# Shaping a minibinder against oligoribonuclease

We start with this 75-residue helical minibinder: GRRLADELVALLAKFLGRSREAVTRYYEDIRDLLATDRDAGEKVVRPFARALQGNPELARQFNRLVNALIAEIDQ

Its target is oligoribonuclease: MEQFFLFGDLETGGLNGRLDNGMLGMEYYPIFELAFIVTDSELNQVGEALHIVVHQDDEHIARSHEWAIDVHTKSGLLAAVRASSVSLAQAEQMVLEHLKALGIPKHDRKAKTGVVFAGNSIMFDRSFIMCQMPELHEYMHYRQLDISALGLAARAWAPEVERNAIKAKQYQHEALADIRESIAKLKYYRDELFGCEISSLSIG

Computed backbone of the complex, before any changes:
Amino acid sequence: MEQFFLFGDLETGGLNGRLDNGMLGMEYYPIFELAFIVTDSELNQVGEALHIVVHQDDEHIARSHEWAIDVHTKSGLLAAVRASSVSLAQAEQMVLEHLKALGIPKHDRKAKTGVVFAGNSIMFDRSFIMCQMPELHEYMHYRQLDISALGLAARAWAPEVERNAIKAKQYQHEALADIRESIAKLKYYRDELFGCEISSLSIG
Amino acid sequence: GRRLADELVALLAKFLGRSREAVTRYYEDIRDLLATDRDAGEKVVRPFARALQGNPELARQFNRLVNALIAEIDQ
């Protein structure tokens, strides 16, 4: 069965930690923007990239943390959010329809189906999807691939590989560029960590 | 150290059109997150980089200053 990855990146009104009001950030803060790229098991893009600006009303925008309001106003994202005609529910359906059109079925334990959500710090994005886009959450495989975990393993067992993967950050100007950087980093780790001869697990 | 903080605060205050005191809070929150929860800190930093996209000189300066801050934290 062919493995598919769904690389994703969300822009939100704040972080996913616990808030003073007792809620969690992934429950409370609005989602403003979604970006997704599907890849096959060789990390080649399959289908079109998705980039969706989500409409939010002023009440929901006002939930945002102060820094998020300032920066998303200055970047023009909040103006685009107010102008968008795409609700969060519609955005969720667009992602589901995209996956279905690519022939990627819903997660099924017996069939071992479901796209694997992937990226850097992917738990952050997954936490928002779990709370606010639950159909997408249940459609995806229950496991996810966090590139930071490969970095931790490389730090421990192949430190030269991790050192060569780490470079001065080039903070991206758009969500799809961040996703393409994540795909490139995963390709690097695939090539440097997984090119050895296959051996059996043994206990000495 | 303090010189790096002053440069970042000055950059953000100029760009955002906010008081240095408000921007100092953003800097302190970013620094603390980068030190204690690097992934969360980077989630905060990235929108600032996006906001600077129309000003390539400030964007390059921002990238340099944030990378220097991370290097200082990792020392």

The binder's third helix supplies most of the interface, setting Lys43, Arg46 and Arg50 against the target's acidic Asp9, Glu33, Asp125 and Asp178. Helices 1 to 3 meet the target's stretch from Glu66 to Ser75, while helix 4 reaches target Tyr171. Every structure and binding change here is a computational prediction, not an observation. All mutations are in the binder, each made on the current lead, the best design so far.

## Design 1: R25N + N67W

Binder Arg25 pairs with target Glu66, and binder Asn67 hydrogen-bonds to the backbone of target Lys169. Would these mutations likely compromise the hold?

Result: Yes, that is the prediction. The tryptophan keeps the hydrogen bond and spreads over target residues 166–169 and Tyr171, but position 25 disengages. More contact need not mean a better design.

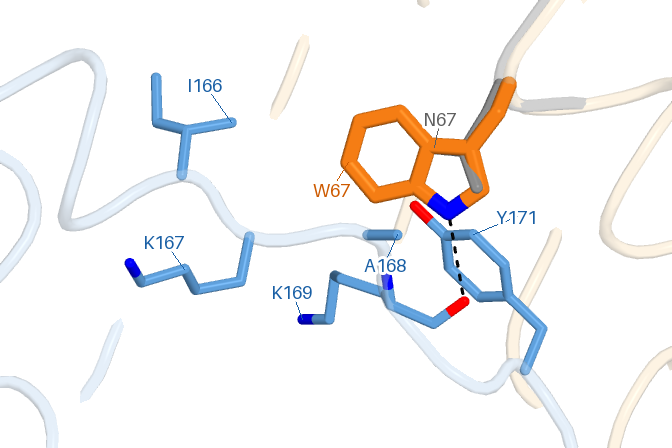
N67W beside target residues 166–169 and Tyr171, with the old side chain gray, the new one orange and the target's residues blue. Each close-up shows one of several predicted models, with close polar atoms joined by dashes; the text follows the consensus of the predictions, so the two can differ.

## Design 2: V23A + P56A

Neither Val23 nor Pro56 steadily touches the target. Do alanines here strengthen, weaken or preserve binding?

Result: They preserve it, by the computed estimate. Neither alanine engages the target. Binder Arg25 loses its salt bridge, suggesting that this pairing is dispensable.

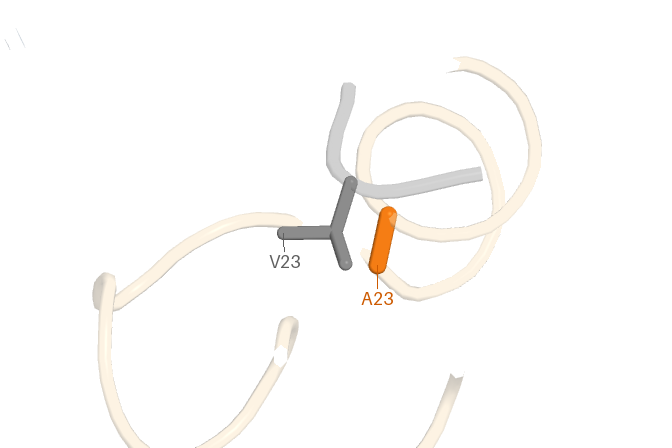
V23A, with no target residue near enough to draw.

## Design 3: F15Y + D39L + K43I

Phe15 lies against target Lys74, Asp39 hydrogen-bonds to target Ser121, and Lys43 pairs with target Asp9 and Asp125. Is this version a better binder than the current lead?

Result: No, it is predicted to be poorer. Tyr15 keeps its predecessor's contacts, but Leu39 loses the hydrogen bond, and Ile43 trades its salt bridges for nonpolar contact with target Leu15 and Phe124. Leaving polar groups unpartnered may be the cost.

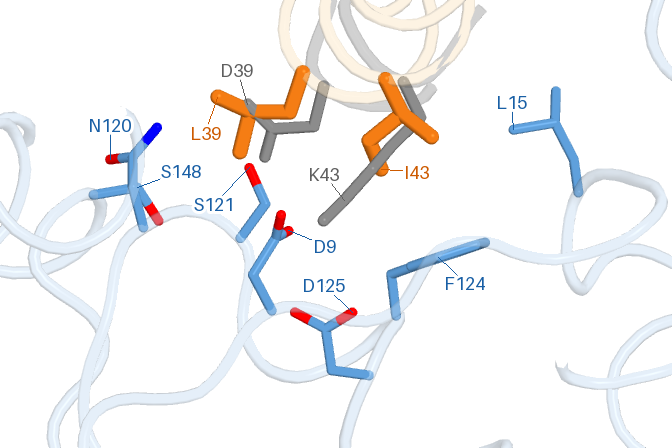
K43I and D39L near target Asp9, Ser121, Phe124 and Asp125.

## Design 4: Y26S + P47E

Tyr26 rests against target Glu66, Trp67 and Asp70, hydrogen-bonding to the last. Pro47 meets target Val71 and His72. Would these mutations loosen the grip?

Result: Yes, the modelled grip loosens. Ser26 makes no lasting contact, and Glu47 lands near target Glu11. The missing ring, the repulsion between acids, or both could be responsible.

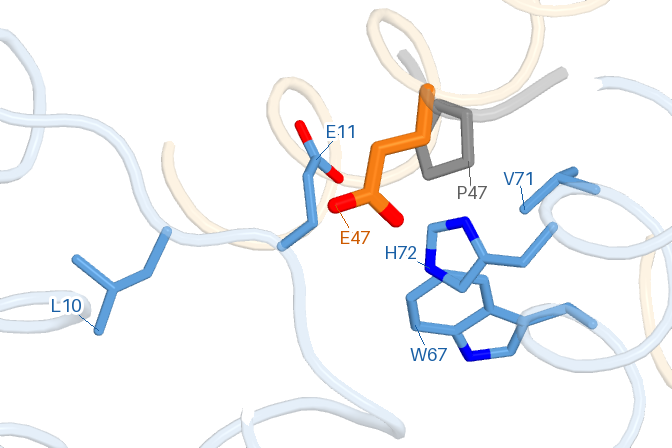
P47E near target Glu11, Trp67, Val71 and His72.

## Design 5: A51G + A59Q

Ala51 sits against target Ser75, and Ala59 grazes target His173. What is your estimate: stronger, weaker or unchanged binding?

Result: Weaker, as computed. Both new residues only brush the target, and binder Phe15 loses its backbone hydrogen bond to target Lys74. Flexible glycine may also destabilize helix 3.

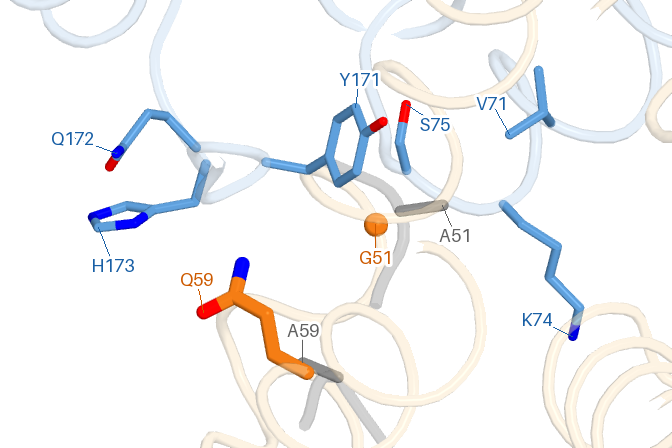
A51G and A59Q near target Ser75, Tyr171 and His173.

## Design 6: R25E + E42D + V44I

Arg25 pairs with target Glu66 and Glu42 with target Lys169, while Val44 touches target Leu15 and Trp67. Does this version outdo the current lead?

Result: No, it is expected to bind less well. Ile44 keeps the same partners, but both salt bridges go, Asp42 hydrogen-bonding to target Tyr171 instead. Poorer charge matching is a plausible cause.

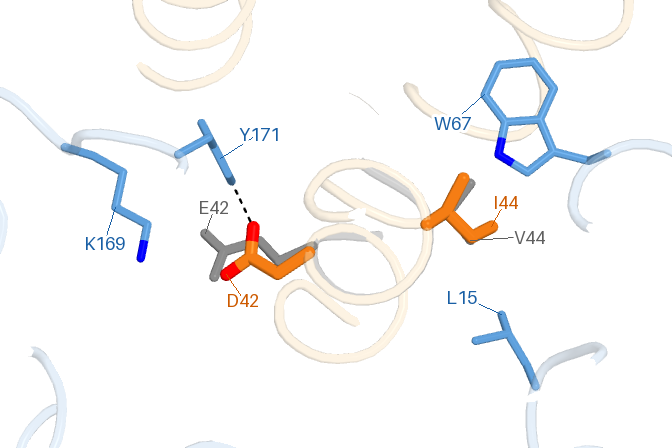
V44I and E42D with target Leu15, Trp67, Lys169 and Tyr171.

## Design 7: L33F + K43R

Leu33 skims target Leu15, and Lys43 bridges target Asp9 and Asp125. Is the hold likely to suffer?

Result: Unlikely; the predicted hold stays about the same. Phe33 settles against target Leu15. Arg43 keeps the salt bridges and hydrogen-bonds to the backbone of target Asn120 and Ser121. The additions bring no clear gain, so the lead stands.

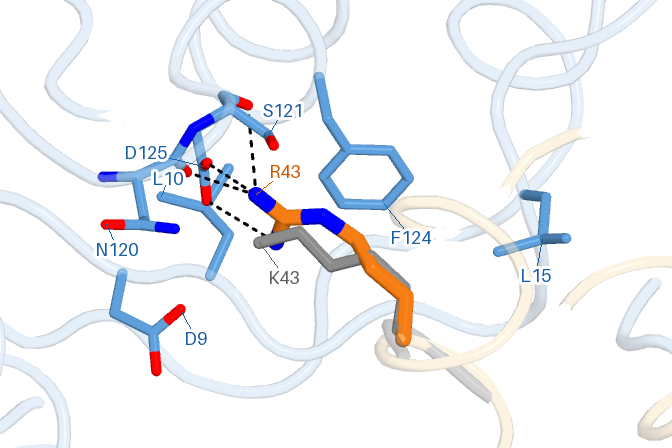
K43R among target Asp9, Asn120, Ser121 and Asp125.

## Design 8: K43H + P47L

Lys43 pairs with those same target aspartates, and Pro47 touches target Val71 and His72. Do these mutations strengthen, weaken or preserve binding?

Result: They preserve it, by this prediction. His43 gives up the salt bridges, and Leu47 adds target Trp67. Binder Arg50 switches from target Glu33 to Asp9 and Asp178, which may compensate.

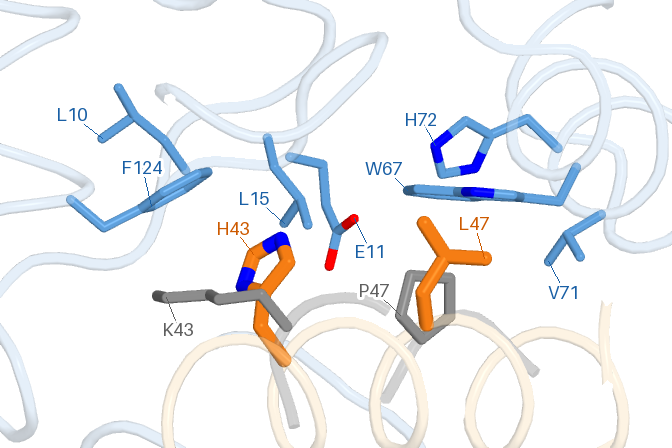
K43H and P47L near target Leu15, Trp67, His72 and Phe124.

## Design 9: L16F + N63Q

Leu16 touches target Lys74. Asn63 lies against target Tyr171 and hydrogen-bonds to its backbone. Is this a better binder than the current lead?

Result: Yes, it is predicted to be better, and both mutations carry forward. Phe16 spans target Asp70, Val71 and Lys74, while Gln63 keeps its contact without the hydrogen bond. The ring's broader coverage may explain the gain, though neither mutation is tested alone.

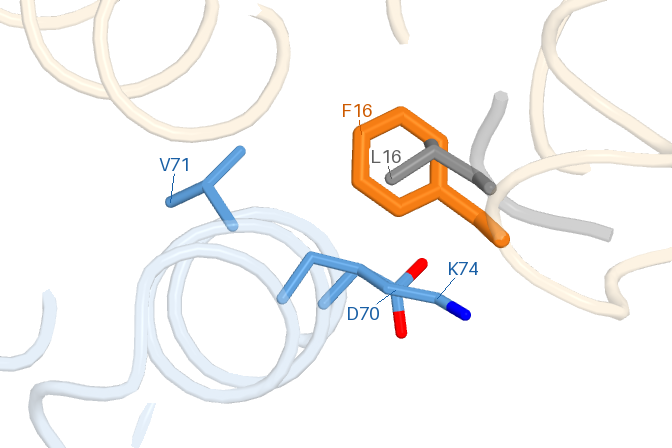
L16F beside target Asp70, Val71 and Lys74.

## Design 10: F16N + R25Y + F48S

Phe16 covers target Asp70, Val71 and Lys74, Arg25 pairs with target Glu66, and Phe48 meets target Trp67 and Val71. Would replacing them compromise the hold?

Result: Yes, severely, according to the prediction. The binder cannot be placed reliably, so its new contacts are unknown. Small polar residues replacing both phenylalanines plausibly strip away important hydrophobic surface.

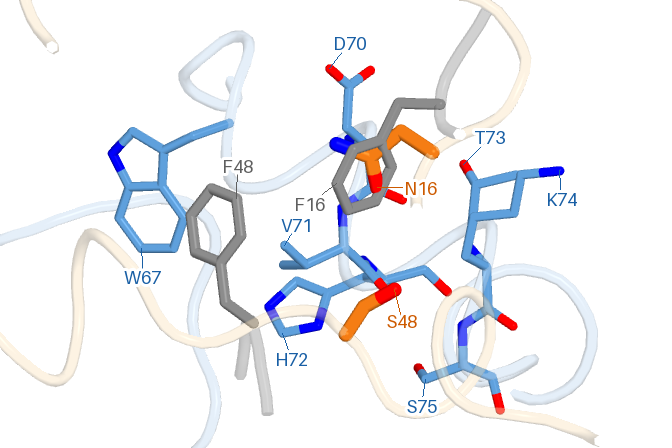
F16N and F48S, laid onto the earlier design's pose, near target Trp67, Asp70, Val71 and Lys74.

## Design 11: F16L + Y26I

Phe16 and Tyr26 both touch target Asp70, and the tyrosine also meets target Glu66 and Trp67. Should binding rise, fall or stay level?

Result: It falls sharply, by the computed estimate. Leu16 retains only target Asp70, while Ile26 hardly reaches the surface and has no hydroxyl for hydrogen bonding. This patch seems to suit aromatic rings.

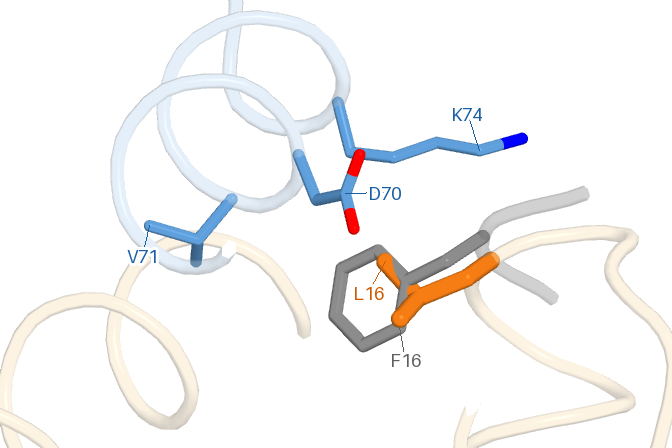
F16L beside target Asp70, Val71 and Lys74.

## Design 12: F15I + K43I + Q63R

Phe15 contacts target Lys74, Lys43 pairs with target Asp9 and Asp125, and Gln63 touches target Tyr171. Does this version beat the current lead?

Result: No, its predicted binding is far poorer. Arg63 keeps its partner, but Ile15 loses the backbone hydrogen bond and most of its contact, and Ile43 forfeits the salt bridges. Both losses may contribute.

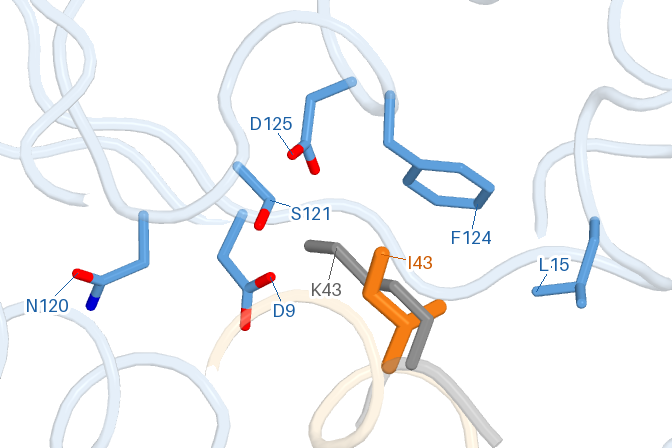
K43I near target Asp9, Leu15, Phe124 and Asp125.

## Design 13: A40M + K43R + P47Q

Ala40 grazes target Leu15, Lys43 bridges the target aspartates, and Pro47 touches target Val71. Would these mutations likely weaken the hold?

Result: Unlikely; the modelled hold tightens, and all three join the lead. Met40 nestles against target Leu15 and Phe124, Arg43 keeps the salt bridges, and Gln47 meets target Trp67 and hydrogen-bonds to target His72. Since design 7 also contains K43R and comes out level, the other two mutations may matter more.

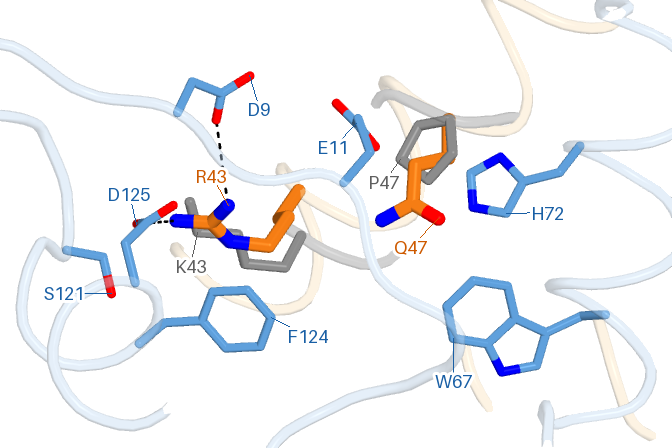
K43R and P47Q with target Asp9, Trp67, His72 and Asp125.

## Design 14: F15Q + V44F + R50Y

Phe15 touches target Lys74, Val44 meets target Leu15 and Trp67, and Arg50 pairs with target Glu33. Is binding strengthened, weakened or preserved?

Result: Weakened, by this prediction. Gln15 offers only a backbone hydrogen bond, Phe44 loses target Leu15, and Tyr50 cannot form the salt bridge. Any of these could account for the decline.

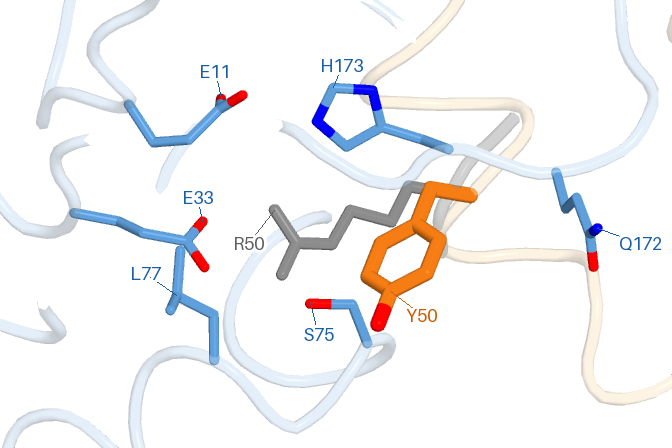
R50Y near target Glu33, Ser75 and His173.

## Design 15: R43V + A49H

Arg43 pairs with target Asp9 and Asp125, and Ala49 brushes target His173. Is this version better than the current lead?

Result: No, it is expected to bind more weakly. His49 reaches target Tyr171, and Val43 touches target Leu15 and Phe124. The lost salt bridges probably outweigh these contacts.

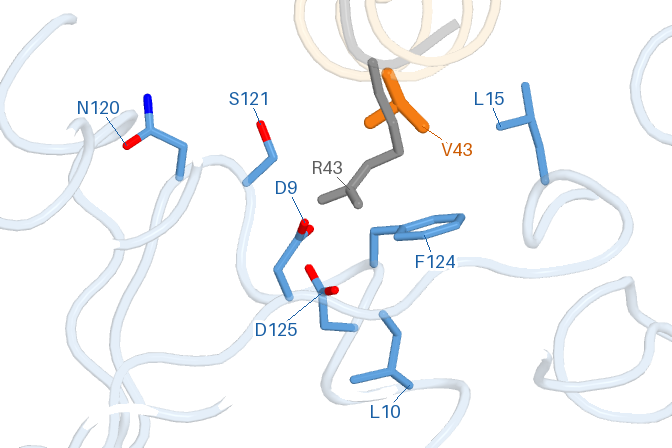
R43V near target Asp9, Leu15, Phe124 and Asp125.

## Design 16: L33V + E42D + Q47R

Leu33 now rests on target Leu15, Glu42 pairs with target Lys169, and Gln47 hydrogen-bonds to target His72. Would the hold be compromised?

Result: Yes, as modelled. Val33 nearly loses contact, Asp42 keeps its pairing, and Arg47 exchanges target His72 for a salt bridge to target Glu11. The new bridge apparently does not repay the losses.

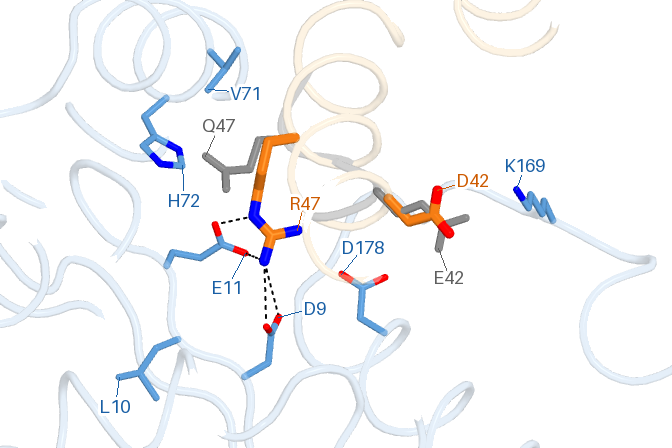
Q47R and E42D near target Glu11, His72 and Lys169.

## Design 17: R50K + Q53L

Arg50 pairs with target Glu33, and Gln53 touches target His173. What is your estimate: tighter, looser or similar binding?

Result: Similar, as computed, so the lead stands. Lys50 pairs with target Glu11 and Asp178 instead, and Leu53 lies along target residues 171–173. Positive charge at position 50 may matter more than the particular partner.

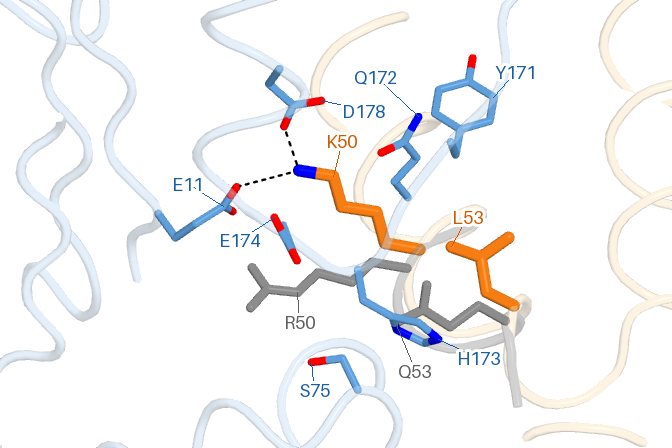
R50K and Q53L near target Glu11, Tyr171, His173 and Asp178.

## What this target wants

The best design overall is design 13, which carries L16F + A40M + K43R + P47Q + N63Q and is predicted to bind far better than the start.

Its sequence is: GRRLADELVALLAKFFGRSREAVTRYYEDIRDLLATDRDMGERVVRQFARALQGNPELARQFQRLVNALIAEIDQ

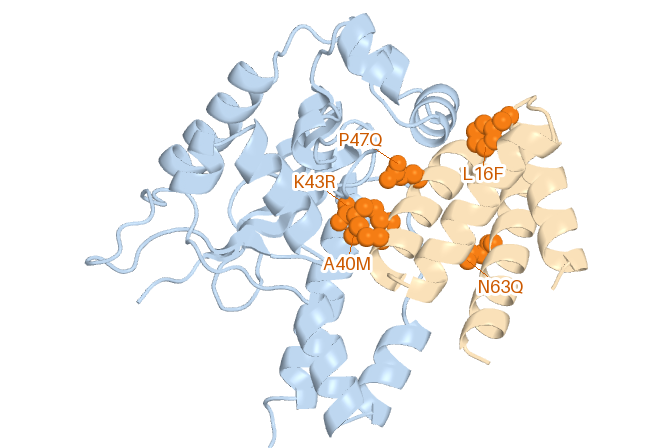
The final complex, target pale blue and binder pale orange, with side chains that differ from the start as orange spheres.

Because the mutations come in groups, each position's preference is an inference. Along the target's Trp67 to Lys74 stretch, the predictions favor aromatic rings at binder positions 15, 16, 26 and 48. Facing the acidic cluster, they favor positive side chains at 43 and 50, alongside the never-mutated Arg46. They also favor a lead with methionine at 40 against target Leu15 and Phe124, an uncharged, hydrogen-bonding glutamine at 47, and glutamate at 42 opposite target Lys169.

The predictions disfavor designs that replace those rings with smaller side chains, or that put isoleucine or valine at 43, either charge at 47, or glycine at 51.